# Side-Chain Changes in a Minibinder for a PssE/Cps14G Glycosyltransferase

The surface covered by the binder is largely hydrophobic, formed by the target's C-terminal helix, the loop before it and parts of two neighboring helices. The target is a PssE/Cps14G family polysaccharide biosynthesis glycosyltransferase from Bacteroidota, and the binder is an 80-residue helical protein. All structures and binding effects described here are computed, not measured.

Target: MILVLLGTFPTQFERPLVAIDSLCREGIIREKVIVQNGFTEFPSQYLSYKPFLPVEELDQLYKEARIIISHAGSGSLLKGLKMGKKIIAIPRMPKYGEVVDEHQMEILSEFEKENYLLGWRESDDLKELLLRINKFEPQPFVSKKQNIIDFLDSYINAL

Starting binder: NKELQKELEKLIEEAKELSKSDSETAKDFYKQLMSGKMQKQIEIYKDDPEFYKKLIRKLKIVNKKLKKKIKKLKKEKANQ

A model of the two together, with the target as the first chain:
């Protein structure tokens, strides 16, 4: 099963759905596709929409997913990374009215540098990304939150 | 989370002002806080409000302790 995560932002984010629907129609994607679409509306006979999910149902979908295609929200990406999932991340972009800032582009850049996931940018082809993700071996995720806390604690303890 | 981000920015600006003192500790703290690596790491986790609340709480403590140290240094210099 492919799990698609658009997040819960109130803006439309149909760009990834257009490409995914096309590959379903062409018979390239033949497995079940479940979409957490939030507020995004895009008619498709191939995509199974679940706008908002309770945490337990979302956790179960993460466990069942073979591949996750996700907006580049840190929460969605971190959850999948901690579970060792293969992720294709597409950032919401201000130029399309999908978000107001470049935050998701920055998140994507950092996680790509660490070889945690594959990025899906405007010049990328989803069919090729799906072939690459099958053979992709993500680096084990290492949270860096504690490094920030340790830095602050070193000053708190010394002062 | 706009409120948390605004509060963090205010505390970073406070650390910047403290770094303008004679305290090498305040200068070193601000230099490390504003390193590209540290700022990128903080930005990655901005959608984690529990982390941001912890970050803000600890940064407040650091700034308070730096203020106390700077006040002591000013008093010591005035006695030279």
């Amino acid at each position: 099963m492919i799990l698609v995560l658009l997040g819960t932002f109130p803006t439309q984010f149909e760009r990834p759905l257009v490409a995914i629907d096309s590959l379903c129609r062409e018979g390239i994607i033949r497995e079940k596709v479940i979409v957490q679409n939030g507020f995004t509306e895009f008619p498709s006979q191939y995509l199974s929409y679940k706008p908002f999910l309770p945490v337990e149902e979302l956790d179960q979908l993460y466990k069942e997913a073979r591949i996750i295609i996700s907006h580049a929200g840190s929460g969605s990406l971190l959850k999948g990374l901690k579970m060792g999932k293969k992720i294709i991340a597409i950032p919401r972009m201000p130029k399309y009215g999908e978000v107001v800032d470049e935050h998701q582009m920055e998140i994507l850049s950092e996680f790509e540098k660490e070889n945690y996931l594959l990025g899906w940018r405007e010049s990328d082809d989803l069919k090729e990304l799906l072939l690459r993700i099958n053979k992709f071996e993500p680096q084990p995720f290492v949270s860096k939150k504690q490094n920030i806390i340790d830095f602050l604690d070193s000053y708190i303890n010394a002062l | 989370n706009k409120e948390l981000q605004k509060e963090l920015e205010k505390l970073i600006e406070e650390a910047k002002e403290l770094s303008k003192s004679d305290s090498e500790t305040a200068k070193d703290f601000y230099k490390q806080l504003m390193s590209g690596k540290m700022q990128k790491q903080i930005e990655i986790y901005k959608d984690d409000p529990e982390f941001y609340k912890k970050l803000i709480r600890k940064l407040k403590i650091v700034n308070k302790k730096l203020k106390k140290k700077i006040k002591k240094l000013k008093k010591e210099k005035a006695n030279q």

Each mutant is built from, and compared with, the current lead, initially the starting binder. Changed residues always belong to the binder, and the partners they touch to the target.

## 1. Positions 45, 47 and 62

The changes are Tyr45 to Leu, Asp47 to Glu and Val62 to Leu. Tyr45 contacts target Leu78, Lys144 and Lys145 and hydrogen-bonds to the Lys144 backbone; Asp47 grazes Ser74, and Val62 meets Tyr155 and Ile156.

The mutant is predicted to bind worse and is dropped. Leu45 keeps only Lys145, Glu47 meets Gly75, and Leu62 retains valine's partners. Binder Gln32 also loses its hydrogen bond to Tyr155, so the cost may be shared.

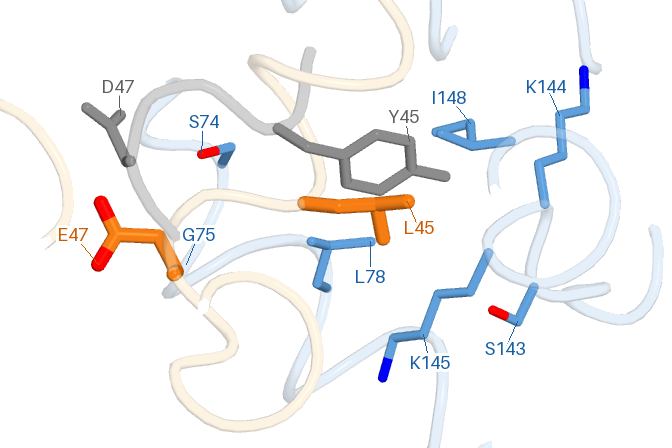
Tyr45 to Leu and Asp47 to Glu near target Gly75, Leu78 and Lys145, with old side chains gray, new ones orange and target residues blue. Dashes in these pictures mark polar contacts in a single prediction; the discussion ignores those that don't recur across predictions.

## 2. Positions 45, 46 and 69

Tyr45 changes to Gln, Lys46 to His and Lys69 to Tyr. The lysines only brush target His103 and Leu159, respectively.

Predicted affinity is about the same, and the lead stands. His46 meets Ser74, while Tyr69 remains marginal. Gln45 gives up the same contacts as Leu45, so their loss alone does not explain the first result.

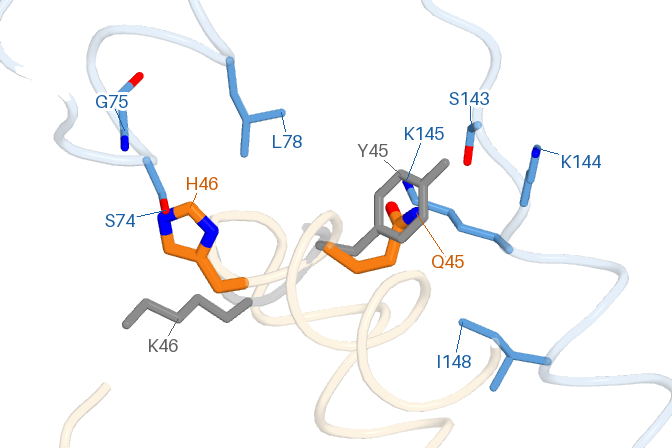
Tyr45 to Gln and Lys46 to His near target Ser74 and Lys145, with the old binder overlaid on the new pose.

## 3. Positions 32, 38 and 47

This mutant takes Gln32 to Arg, Met38 to Phe and loop residue Asp47 to Gly. Gln32 contacts target Phe151 and hydrogen-bonds to Tyr155; Met38 lies against Ile148 and Phe151.

The set is computed to be neutral and is not kept. Arg32 and Phe38 reproduce the old contacts, while Gly47 makes no steady one.

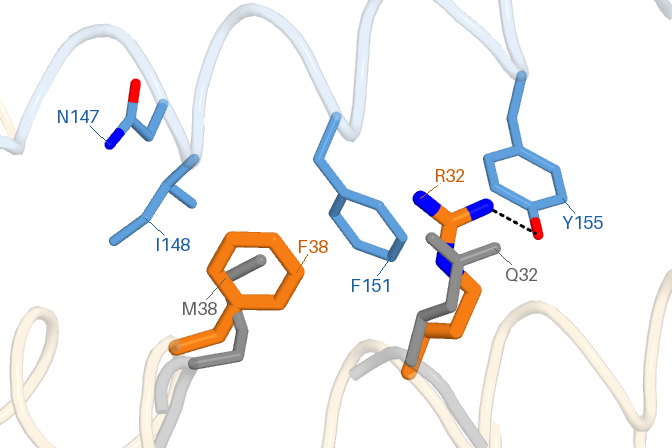
Met38 to Phe and Gln32 to Arg beside target Ile148, Phe151 and Tyr155.

## 4. Positions 32, 42 and 61

Gln32 changes to Glu, Ile42 to Leu and Ile61 to Thr. The isoleucines rest on target Ile148 and Ile156, respectively.

Predicted binding hardly moves, leaving the lead in place. All the partners are retained, and Glu32 still hydrogen-bonds to Tyr155, whose hydroxyl can pair with either donors or acceptors.

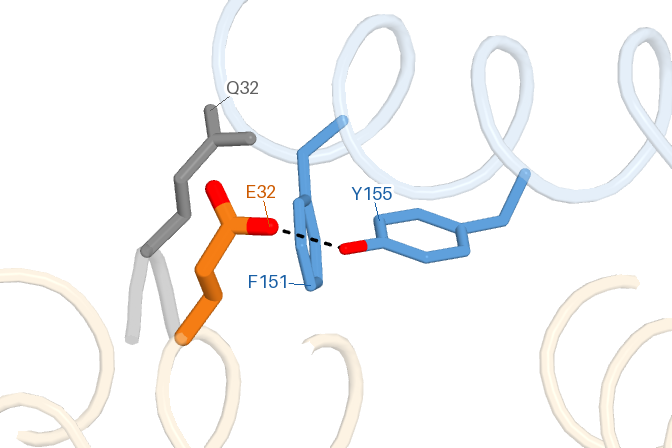
Gln32 to Glu beside target Phe151 and Tyr155.

## 5. Positions 51, 58 and 66

Along the binder's last helix, Phe51 changes to Gln, Lys58 to Ala and Leu66 to Val. Phe51 covers target Lys145, Ile148 and Ile149. Lys58 lies across Ile149, Leu152 and Ile156 and forms a salt bridge with Asp153, while Leu66 touches Leu159.

Predicted affinity is far lower, and the mutant is discarded. It cannot be placed reliably on the target, plausibly because so much nonpolar surface is removed at once.

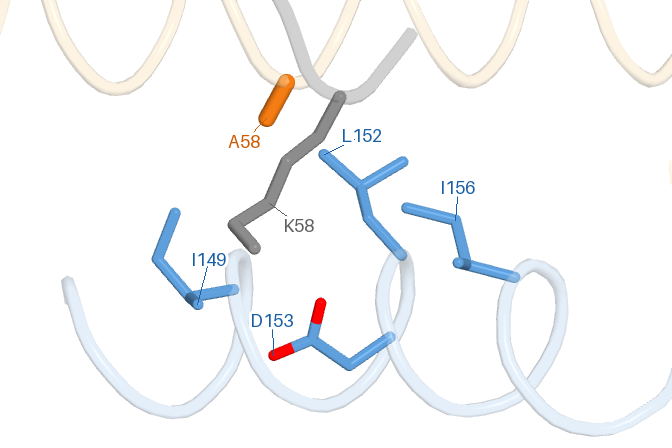
Lys58 to Ala near target Leu152 and Asp153, with the mutant overlaid on the earlier pose.

## 6. Positions 38, 58 and 59

Lys58 to Ala now accompanies Met38 to Leu and Leu59 to Met. Leu59 scarcely reaches target Leu152.

The mutant is predicted to bind about as well as the lead, which stays. Leu38 keeps methionine's partners, and both Ala58 and Met59 contact Leu152. The Asp153 salt bridge appears dispensable here, shifting suspicion for the previous loss toward positions 51 and 66.

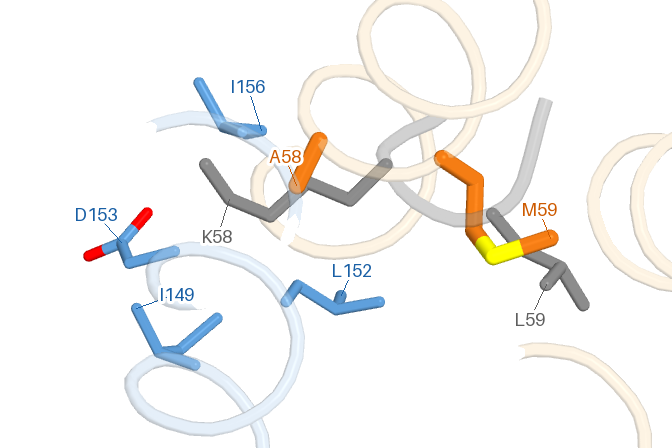
Lys58 to Ala and Leu59 to Met near target Leu152 and Asp153.

## 7. Positions 32, 40 and 43

Gln32 to Arg returns alongside Lys40 to Arg and Glu43 to Phe. Lys40 forms a salt bridge with target Glu110, and Glu43 hydrogen-bonds to His103.

The combination is computed to be strongly favorable and becomes the current lead. Arg40 spans Glu106 and Glu110, Phe43 lies against His103 and Ile107, and binder Gln41 gains a hydrogen bond to Glu110. Since Arg32 merely preserves contacts, better coverage of this acidic helix is the likelier cause, though no change is isolated.

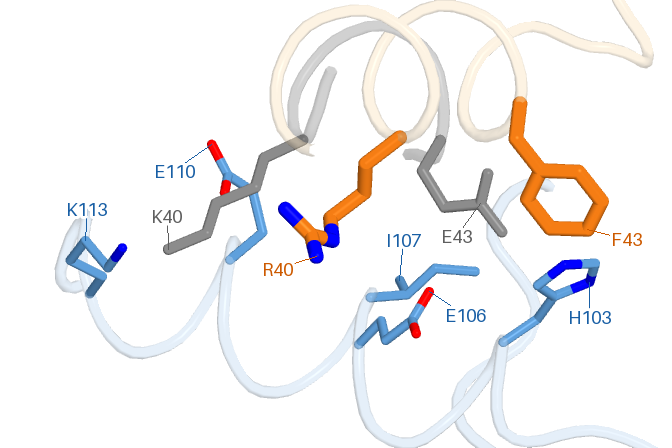
Glu43 to Phe and Lys40 to Arg against target His103, Glu106, Ile107 and Glu110.

## 8. Positions 32, 38 and 58

Arg32 changes to Phe, Met38 to Phe and Lys58 to Ile. Arg32 hydrogen-bonds to target Tyr155, Met38 contacts Ile148 and Phe151, and Lys58 pairs with Asp153.

The mutant is predicted to bind much worse and is set aside. Both polar links vanish, Phe32 and Phe38 reach Leu152, and binder Phe29 and Leu33 lose Phe151. Phe38 and a shortened residue 58 were tolerated earlier, so Phe32, or crowding between the new rings, may be responsible.

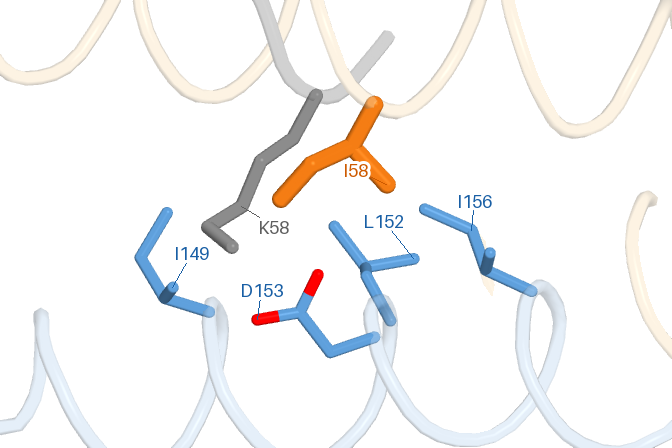
Lys58 to Ile beside target Ile149, Leu152, Asp153 and Ile156.

## 9. Positions 41, 51 and 61

The changes are Gln41 to Asn, Phe51 to Leu and Ile61 to Tyr. Gln41 hydrogen-bonds to target Glu110, Phe51 covers Lys145, Ile148 and Ile149, and Ile61 touches Ile156.

Predicted affinity falls sharply, so the lead holds. Tyr61 keeps Ile156, but Asn41 loses the hydrogen bond and Leu51 loses Ile148. Binder Arg40 also leaves Glu106 and approaches target Lys113, where like charges probably repel.

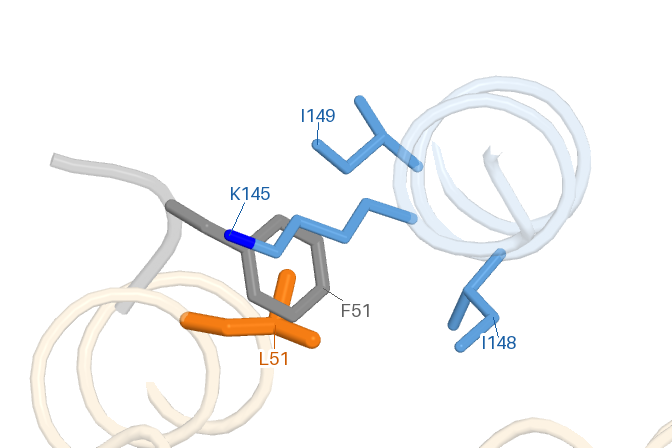
Phe51 to Leu beside target Lys145, Ile148 and Ile149.

## 10. Positions 39, 47 and 59

Gln39 changes to Met, Asp47 to Asn and Leu59 to Ile. Gln39 has no steady partner, and the others graze target Gly75 and Leu152, respectively.

The computed effect is negligible, and nothing is carried forward. Ile59 settles against Leu152, while Met39 and Asn47 remain peripheral.

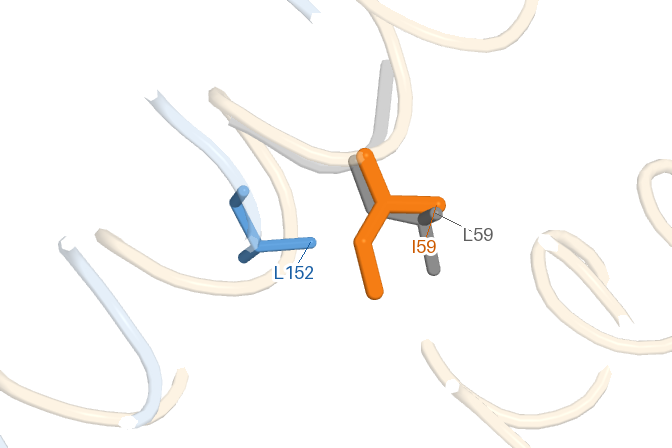
Leu59 to Ile beside target Leu152.

## 11. Positions 54, 55 and 59

Lys54 to Glu and Leu55 to Val join Leu59 to Ile. Lys54 rests on target Ile149, and Leu55 lightly touches Ile148 and Leu152.

Predicted affinity is essentially unchanged, and the lead remains. Val55 and Ile59 contact Leu152. Glu54 keeps Ile149, suggesting that this contact depends on side-chain carbons more than charge.

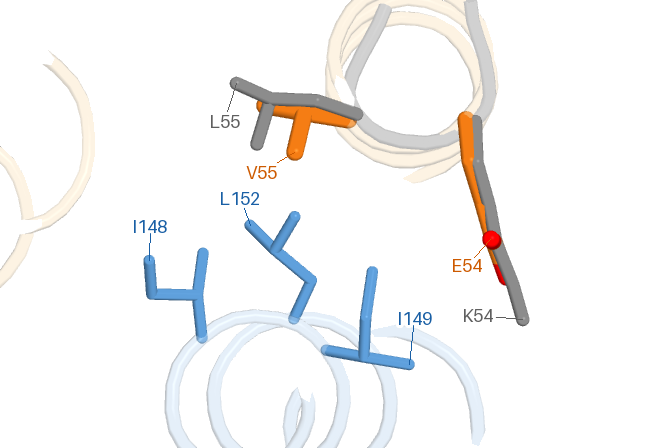
Leu55 to Val and Lys54 to Glu near target Ile148, Ile149 and Leu152.

## 12. Positions 59, 62 and 65

Leu59 changes to Arg, Val62 to Phe and Lys65 to Asn. Leu59 grazes target Leu152, and Val62 meets Tyr155 and Ile156. Lys65 contacts Ile156 and Leu159 and hydrogen-bonds to the Ile156 backbone.

These changes are computed to be strongly unfavorable and are dropped. Arg59 finds no steady partner, Phe62 loses Tyr155, and Asn65 only skims Ile156, probably loosening the hold on the target's C-terminal end.

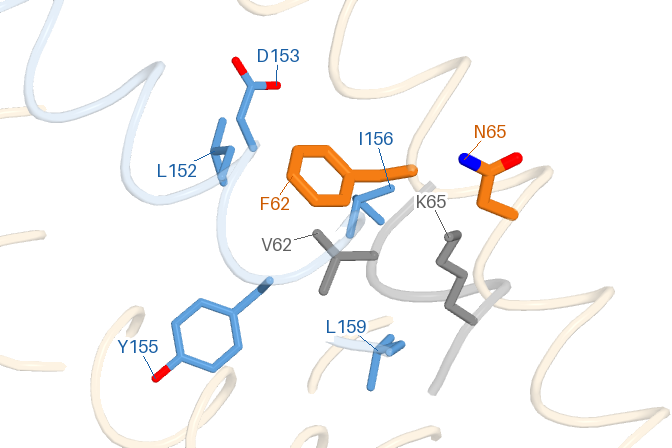
Val62 to Phe and Lys65 to Asn near target Tyr155, Ile156 and Leu159.

## 13. Positions 48, 61 and 65

This mutant takes Asp48 to Trp, Ile61 to Leu and Lys65 to Tyr. Asp48 forms a loop salt bridge with target Lys145, and the other two contact Ile156.

It is predicted to bind far worse and is not kept. No dependable binding arrangement emerges, perhaps because bulky rings replace charged anchors at both ends of the target helix.

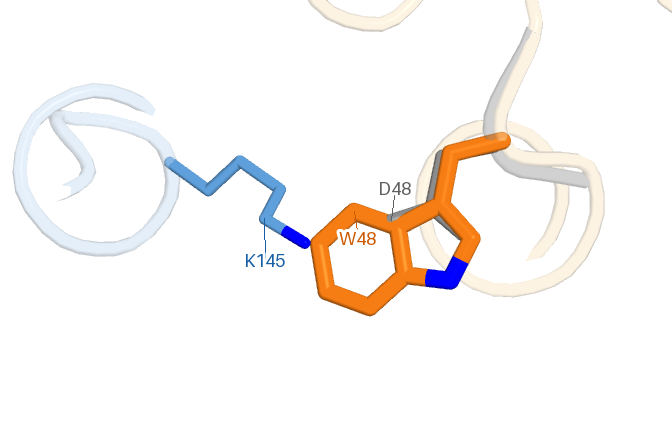
Asp48 to Trp near target Lys145, with the mutant overlaid on the earlier pose.

## 14. Positions 33, 45 and 61

Leu33 changes to Gln, Tyr45 to His and Ile61 to Val. Leu33 touches target Phe151, Tyr45 meets Leu78, Lys145 and the Lys144 backbone, and Ile61 contacts Ile156.

Predicted affinity is much lower, so the lead stays. The mutant's placement is uncertain. Earlier tolerance of Gln45 and Thr61 tentatively implicates polar Gln33 against a hydrophobic ring.

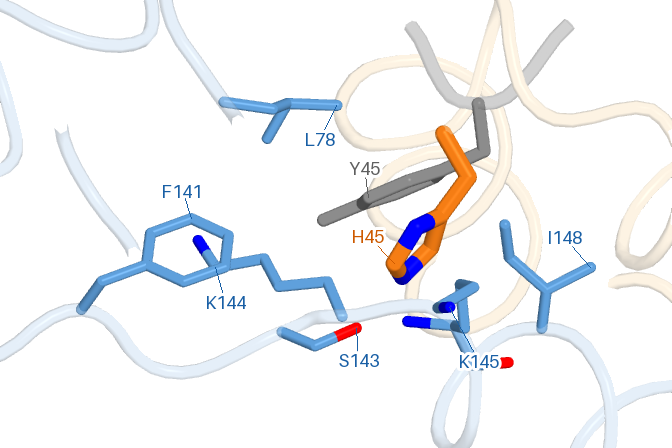
Tyr45 to His near target Leu78, Lys144 and Lys145, with the mutant overlaid on the earlier pose.

## 15. Positions 25, 43 and 51

The changes are Thr25 to Ile, Phe43 to Val and Phe51 to Trp. Thr25 touches target Tyr155 and Leu159, Phe43 covers His103 and Ile107, and Phe51 lies on Lys145, Ile148 and Ile149.

The set is computed to be markedly unfavorable and is discarded. Ile25 and Trp51 keep their partners, and Trp51 adds a hydrogen bond to the Lys145 backbone. Val43 loses Ile107 and binder Arg40 loses Glu106, possibly reflecting a shift forced by the larger ring.

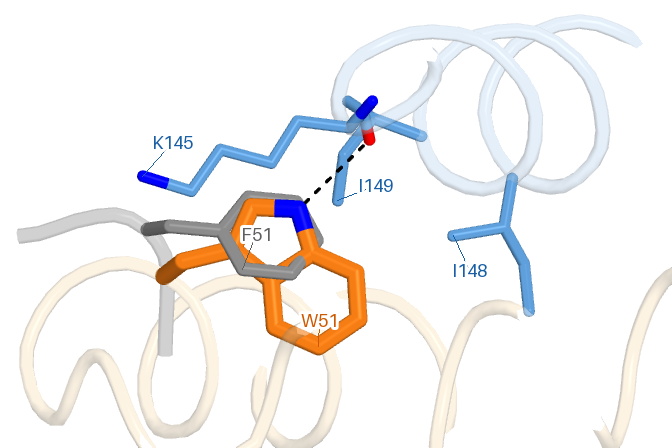
Phe51 to Trp beside target Lys145, Ile148 and Ile149.

## 16. Positions 4, 43 and 44

Leu4 changes to Asp, Phe43 back to Glu and Ile44 to Tyr. Leu4 has no steady target contact, and Phe43 covers His103 and Ile107. Ile44 meets Ser74, Leu78 and Phe111, and its backbone hydrogen-bonds to Ser74.

The mutant is predicted to bind better and becomes the current lead. Tyr44 keeps these partners and trades the backbone bond for one to Glu110, while Glu43 hydrogen-bonds to Ser74 and His103. Tyrosine plausibly suits this mixed site by combining a nonpolar ring with a hydroxyl, although the changes cannot be separated.

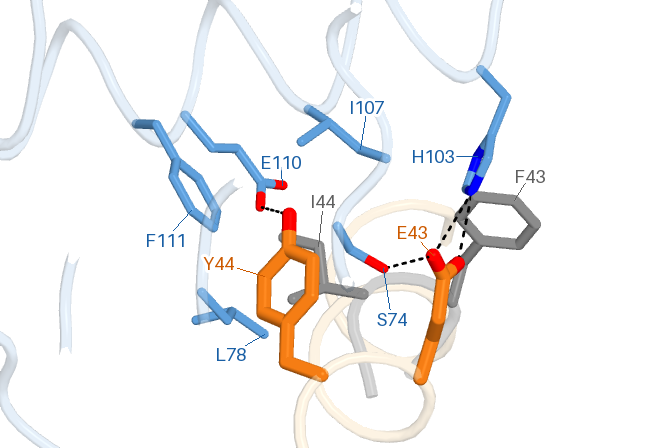
Ile44 to Tyr and Phe43 to Glu among target Ser74, Leu78, His103, Glu110 and Phe111.

## The resulting design

The best design overall is mutant 16, which carries Asp4, Arg32, Arg40 and Tyr44 and is predicted to bind far better than the starting binder.

Final binder: NKEDQKELEKLIEEAKELSKSDSETAKDFYKRLMSGKMQRQIEYYKDDPEFYKKLIRKLKIVNKKLKKKIKKLKKEKANQ

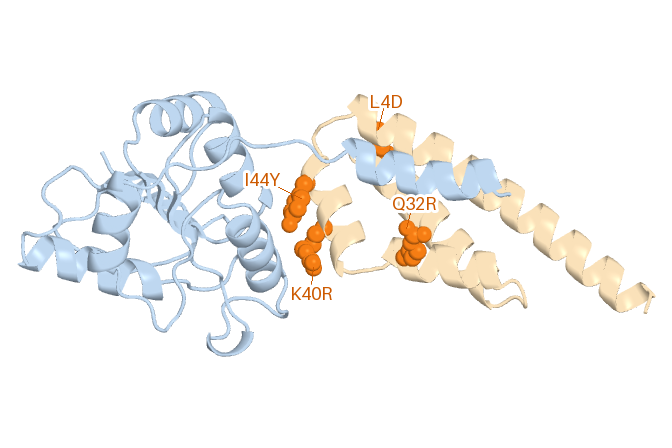
The final complex, with the target pale blue, the binder pale orange and side chains that differ from the start as orange spheres.

## What the target asks of a binder

The predictions favor nonpolar coverage of the target's C-terminal helix by binder Phe29, Leu33, Met38, Ile42, Phe51 and Val62. Polar anchors border this strip: Asp48 at target Lys145, Lys65 at the Ile156 backbone, and a hydrogen-bonding residue 32 at Tyr155.

On the neighboring helices, they favor Arg40, which forms salt bridges with target Glu106 and Glu110 in the final complex, and Tyr44 against Leu78, Phe111 and Glu110. Binder position 43 accommodates Glu or Phe, while positions 47, 54 and 58 appear more tolerant.

Every mutant replacing Phe51 or Lys65 is predicted to bind far worse, as are those with Phe32, Gln33 or Trp48. These changes are best avoided, bearing in mind that each is tested only alongside others.